User: The target is an SKP1-like protein from Arachis.

Target sequence: MDKWPSSNLMGSPLKKIMLCSSEKEIFSVEEQVMVQHSVIINNMIEDGSYNHEESKIPLDCVDSKTLKKVIDYCTHHTHHHNDNQEDLEAWDAQFLNVDSNGLYDLLMAANYLEIRNLLDLIYGTIKNMIKGKKIDEIRRIFNIKDHGFTPEEEEQNRKEYPHFY

Starting binder: MSEKERKELIKFYTEFLLNIIERFLKKGVTLEQVMKVVERLLDKLDEDVKDEVLKEVVKRGKKYEKKQIKKKKKKKK

Advisor: All the structures here, and every gain, loss or tie in binding, are computed rather than measured.

User: What would you expect from the binder mutations V37->L and K67->A?

Advisor: Expect much weaker binding. In the starting binder, V37 on helix 2 rests against the target's L107 and N111, and K67 on helix 3 forms a salt bridge with E153. The variant has no reliable placement, so crowding by leucine and loss of the bridge are both possible causes.

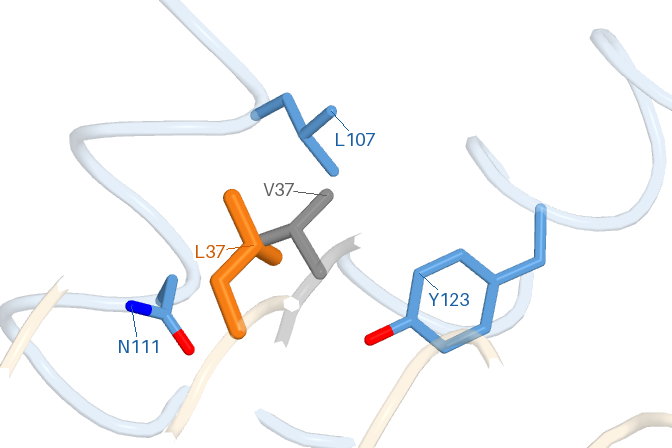
V37->L beside target L107, N111 and Y123, with the old side chain gray, the new one orange and target residues blue. Only one of the repeated predictions is pictured each time, with dashes for its possible hydrogen bonds; the text counts only contacts that most of the models share.

User: Is the K63->I variant tighter or looser than the best design so far?

Advisor: Much tighter, by prediction, and it is carried forward. On helix 3, K63 touches only the target's F149, whereas isoleucine also reaches N157, Y161, F164 and Y165. The binder's K59 and K66 join in against F164. This aromatic patch probably suits a branched hydrocarbon better than a charge.

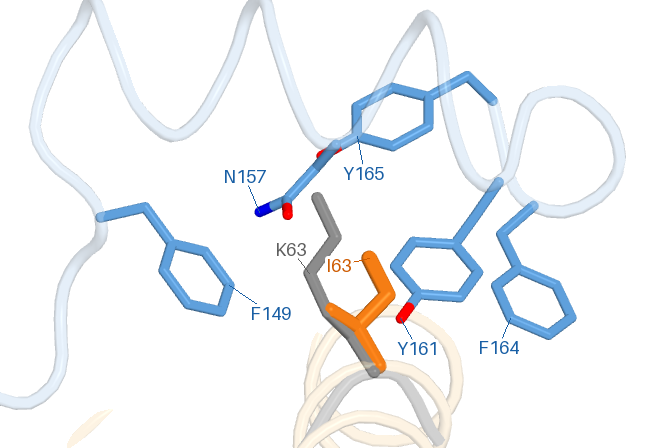
K63->I with target F149, N157, Y161, F164 and Y165, the old binder overlaid on the new pose.

User: How would F12->W, E15->Y and N19->E change the interaction?

Advisor: They are predicted to weaken it greatly, leaving no dependable pose. All lie on helix 1, where F12 nestles against the target's I135, I138, R139 and I144, E15 pairs with R139, and N19 hydrogen-bonds to H147 and the K145 backbone. Added bulk or rearranged charge could be responsible.

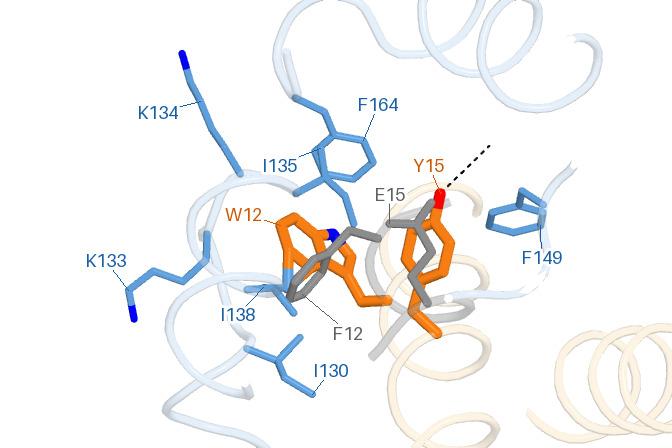
F12->W and E15->Y, shown with target residues including I130, I135, I138 and F149.

User: What should I expect from F24->W?

Advisor: Expect far weaker binding. Tryptophan touches the target's L107 and M108 just as phenylalanine does, but the pose moves, and the binder's N19 and E22 lose interactions with H147. The larger ring may push helix 1 out of position.

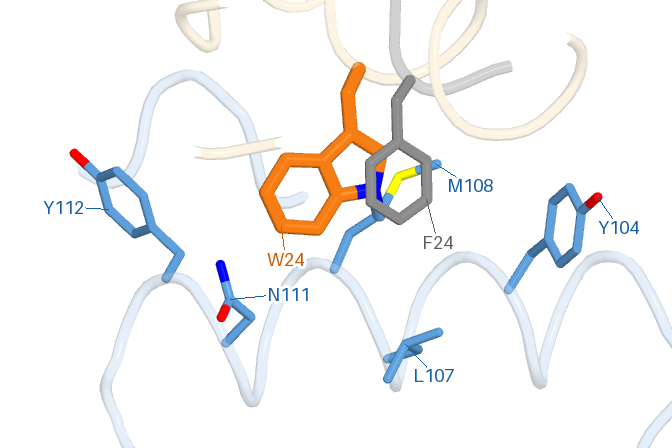
F24->W among target Y104, L107, M108, N111 and Y112.

User: Is the binder tighter or looser with N19->L and L45->Q?

Advisor: Far looser, the prediction says, and its position becomes uncertain. Leucine cannot make N19's side-chain hydrogen bonds, while glutamine puts a polar group where L45 meets the target's K127 and I130. Either mismatch could be costly.

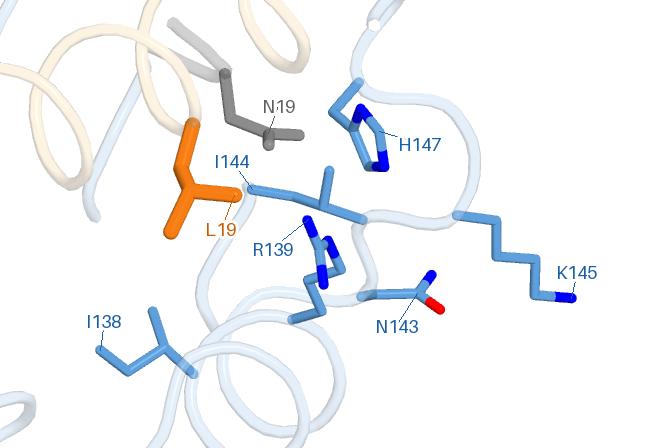
N19->L near target I144, K145 and H147.

User: How would I63->L and Y64->I affect binding?

Advisor: They likely wouldn't change it, so the best design so far stays. Leucine makes no lasting contact with the aromatic patch. At 64, a hydrogen bond to the target's H147 backbone and contact with F149 give way to simple contact with H147. These losses don't explain the tie.

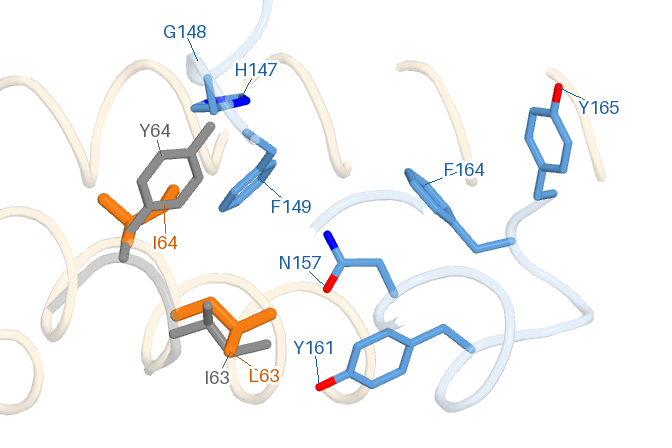
I63->L and Y64->I with target H147, F149, Y161 and F164.

User: What would you expect from L9->F, E15->N and R40->L?

Advisor: Expect much weaker binding, with no trustworthy pose. The binder's L9 only grazes the target's I135, E15 bridges to R139, and R40 lies against Y123 near the like-charged R116. Losing the bridge may hurt, but the mutations' effects can't be separated.

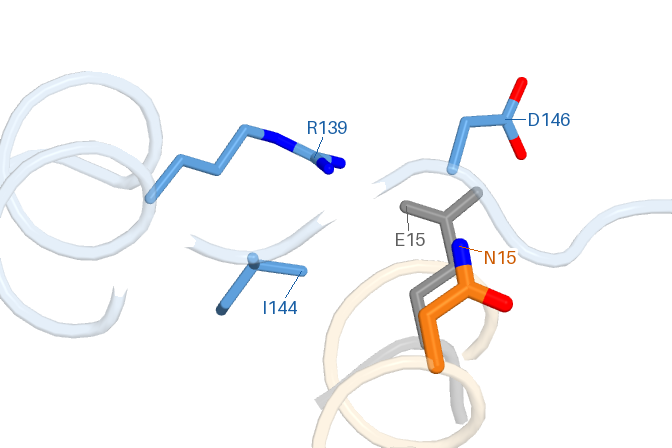
E15->N near target R139, I144 and D146, with the variant overlaid on the earlier pose.

User: Do F12->Y and K66->E make it tighter or looser?

Advisor: Much looser in the prediction, which finds no convincing arrangement. Tyrosine adds a hydroxyl among the target's I135, I138 and I144. Glutamate shortens and reverses the charge of a side chain lying along Y161 and F164. Either might disturb a largely nonpolar contact.

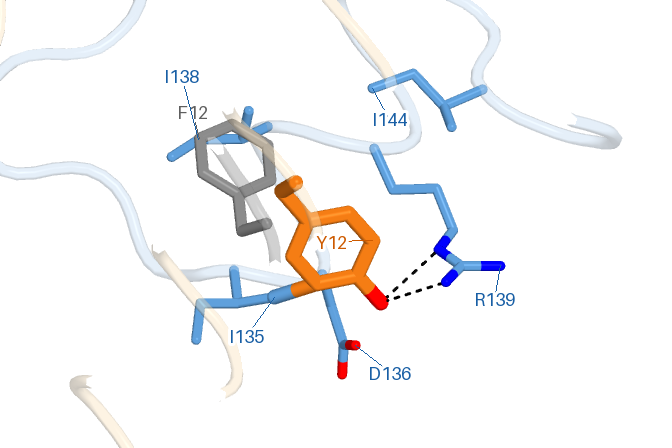
F12->Y beside target I135, I138, R139 and I144.

User: How would E15->M alone change the interaction?

Advisor: It is predicted to weaken it. The salt bridge to the target's R139 disappears, the pose shifts, and methionine meets Y161 instead. The binder's I63 also loses F149 and N157. The acid may help hold the whole binder in register.

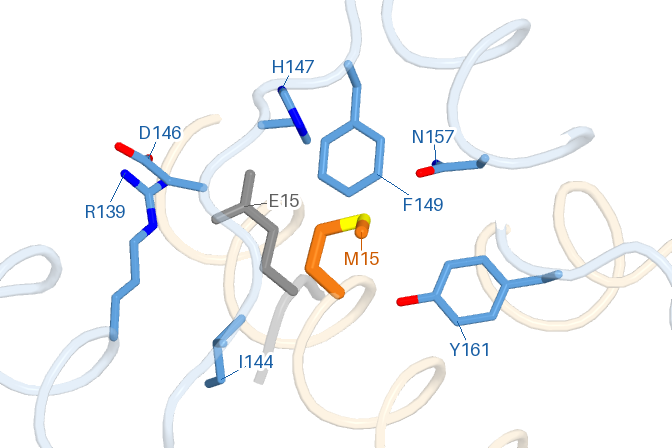
E15->M with target residues including R139, D146 and Y161.

User: What would you expect from Q33->M?

Advisor: Expect far weaker binding, without a settled pose. Q33 on helix 2 merely brushes the target's N111, so its contacts don't account for an effect this large.

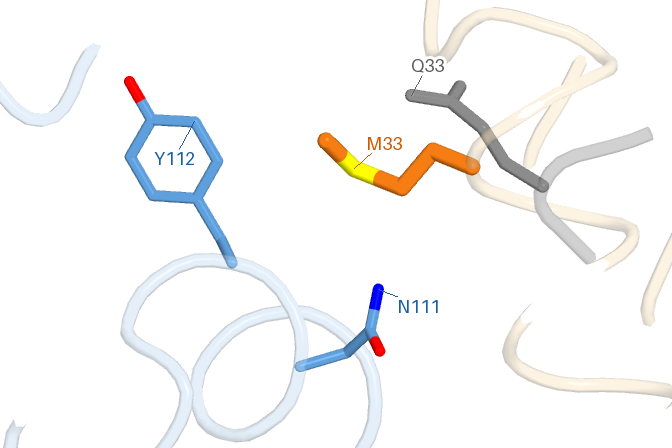
Q33->M next to target N111 and Y112.

User: Tighter or looser with E15->D and F24->H?

Advisor: Predicted tighter, and both are carried forward. The shorter acid keeps the bridge to the target's R139 and adds a hydrogen bond to the H147 backbone. It is still near the like-charged D146, but the binder's K11 now pairs with that residue. Histidine retains M108, trades L107 for Y104 and hydrogen-bonds to D105. Either mutation could supply the gain.

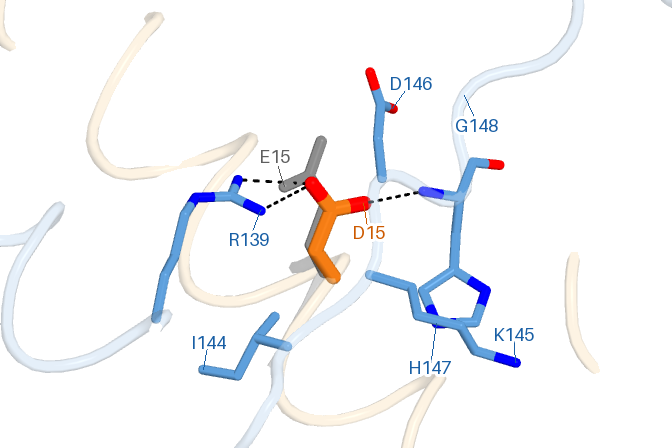
E15->D with target R139, D146 and H147.

User: How would D15->S change the interaction?

Advisor: It would weaken it, by prediction. Serine keeps the hydrogen bond to the target's H147 backbone but loses the R139 bridge, and the binder's K11 no longer pairs with D146. As with methionine, this suggests that the negative charge matters.

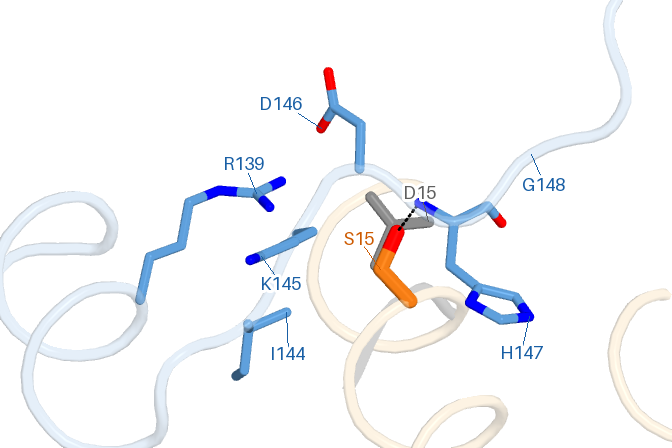
D15->S with target R139, D146 and H147.

User: What would you expect from F16->W, V37->L and R60->L?

Advisor: Expect much weaker binding, with the placement in doubt. F16 sits among the target's Y104, I126, I130, F142 and I144, where tryptophan may not fit. Leucine also adds bulk at 37, beside L107, M108 and N111, and replaces R60, which hydrogen-bonds to the H147 backbone. No single cause is isolated.

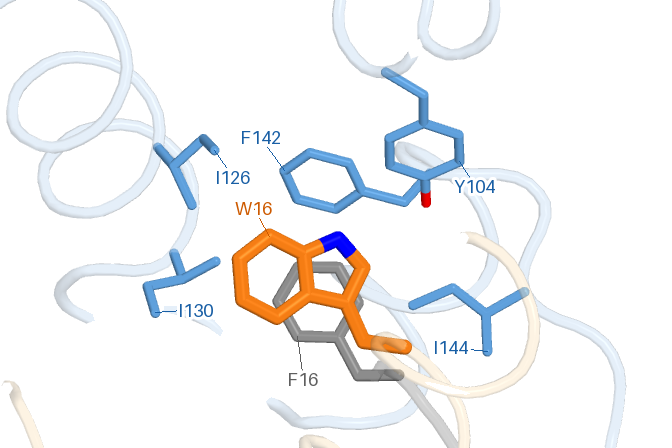
F16->W among target Y104, I126, I130, F142 and I144.

User: Is K67->L tighter or looser?

Advisor: Neither; predicted affinity is about the same, and lysine stays. Leucine gives up a hydrogen bond to the target's N157 and only skims Y161, so the lysine's contacts seem dispensable.

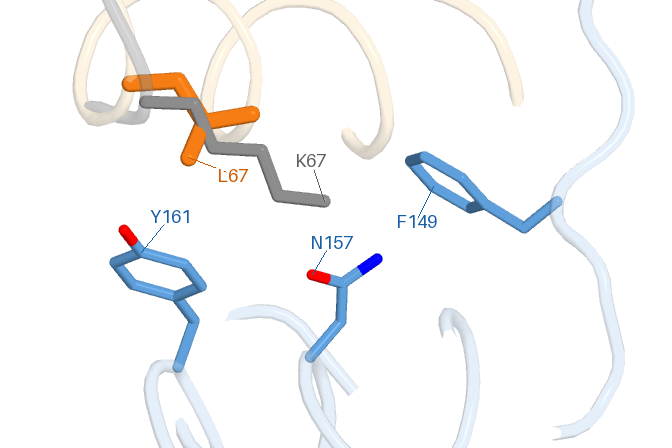
K67->L near target F149, N157 and Y161.

User: How would F12->L, R40->E and R60->Q change the interaction?

Advisor: They are predicted to strengthen it, and all are carried forward. Leucine stays against the target's I135 and I138, though it leaves R139 and I144. E40 exchanges a bridge to D120 for one to R116, previously a like-charged neighbor, and hydrogen-bonds to Y123. Q60 keeps F149 but loses the bond to the H147 backbone. The charge reversal is an appealing explanation, though no variant tests it alone.

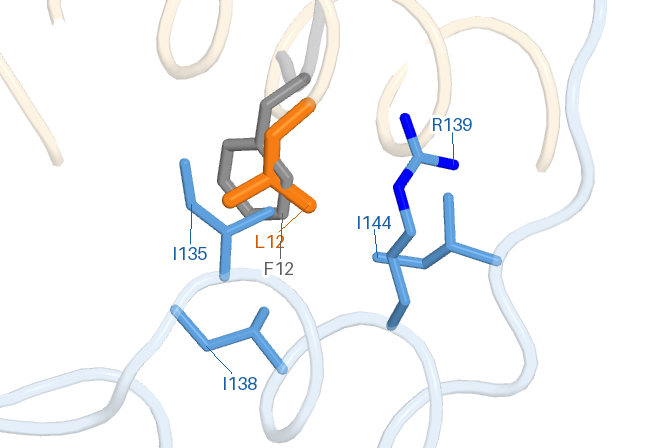
F12->L beside target I135, I138, R139 and I144.

User: What would you expect from L18->P, Q60->R and K66->M?

Advisor: Expect far weaker binding. Proline loses L18's contact with the target's H147, and neighboring N19 loses its hydrogen bonds to Y104 and H147. Arginine still touches F149, while methionine keeps Y161 but not F164. Proline distorting helix 1 is plausible, though the other mutations may contribute.

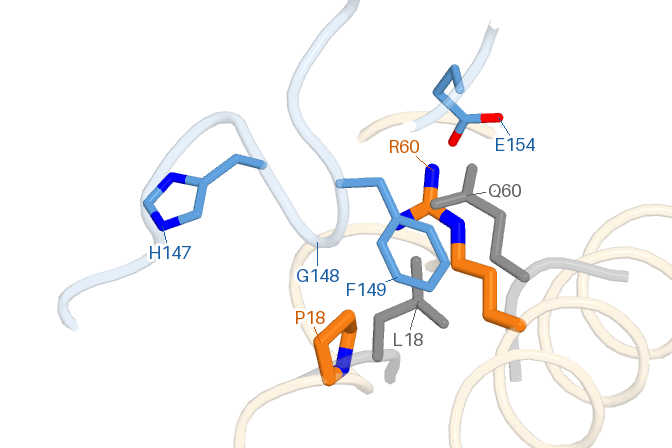
Q60->R and L18->P with target H147, G148, F149 and E154.

User: Is N19->T tighter or looser?

Advisor: Neither; computed affinity roughly matches the best design so far, which keeps asparagine. Threonine leans on the target's Y104 instead of hydrogen-bonding to it, and adds a bond to H147, apparently an even trade.

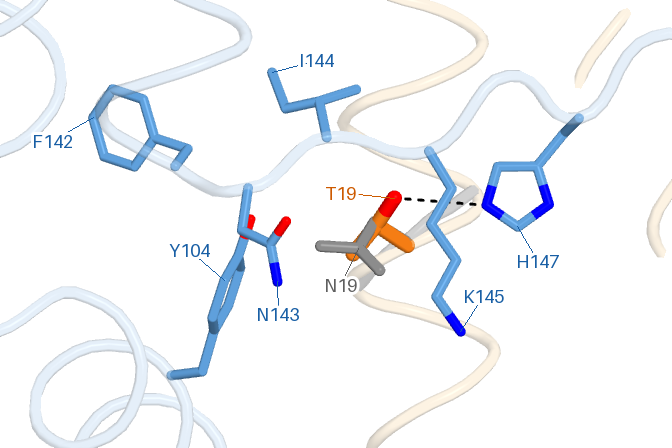
N19->T with target residues including Y104, K145 and H147.

User: Which design is best overall?

Advisor: The one carrying F12->L, E15->D, F24->H, R40->E, R60->Q and K63->I. It is predicted to bind far better than the starting binder, with a confidently modelled interface.

Final binder: MSEKERKELIKLYTDFLLNIIERHLKKGVTLEQVMKVVEELLDKLDEDVKDEVLKEVVKQGKIYEKKQIKKKKKKKK

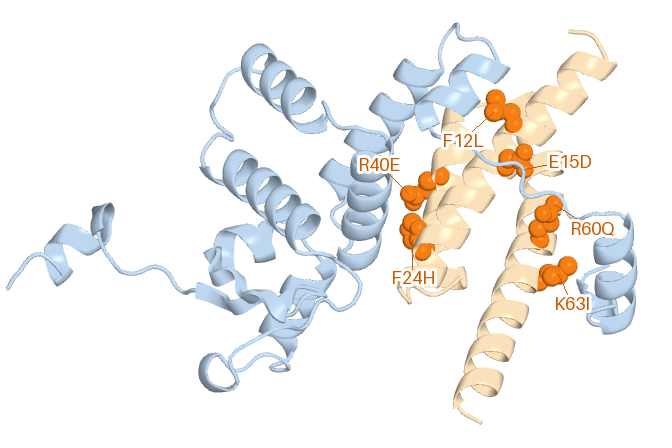
The final complex, with the target pale blue, the binder pale orange and side chains that differ from the start as orange spheres.

User: What does this target want from a binder?

Advisor: The predictions favor a nonpolar core of moderate size: binder L12 against target I135 and I138, F16 against Y104, I126, F142 and I144, and V37, L41 and L45 along the surface from L107 to I130. On helix 3, isoleucine at 63 beside the target's Y161, F164 and Y165 is the clearest single gain, although leucine ties with it when paired with Y64->I.

Around that core, they favor an acid at binder position 15 facing target R139, and a small polar residue at 19 near Y104 and H147. Histidine at 24, glutamate at 40 facing R116 and glutamine at 60 look useful, but only as parts of combined mutations. Position 67 tolerates leucine.

The predictions argue against removing the charge at 15, tryptophan at 24 and methionine at 33. Larger rings at 12 or 16, leucine at 37 and proline at 18 also warrant caution, though each appears only alongside other mutations.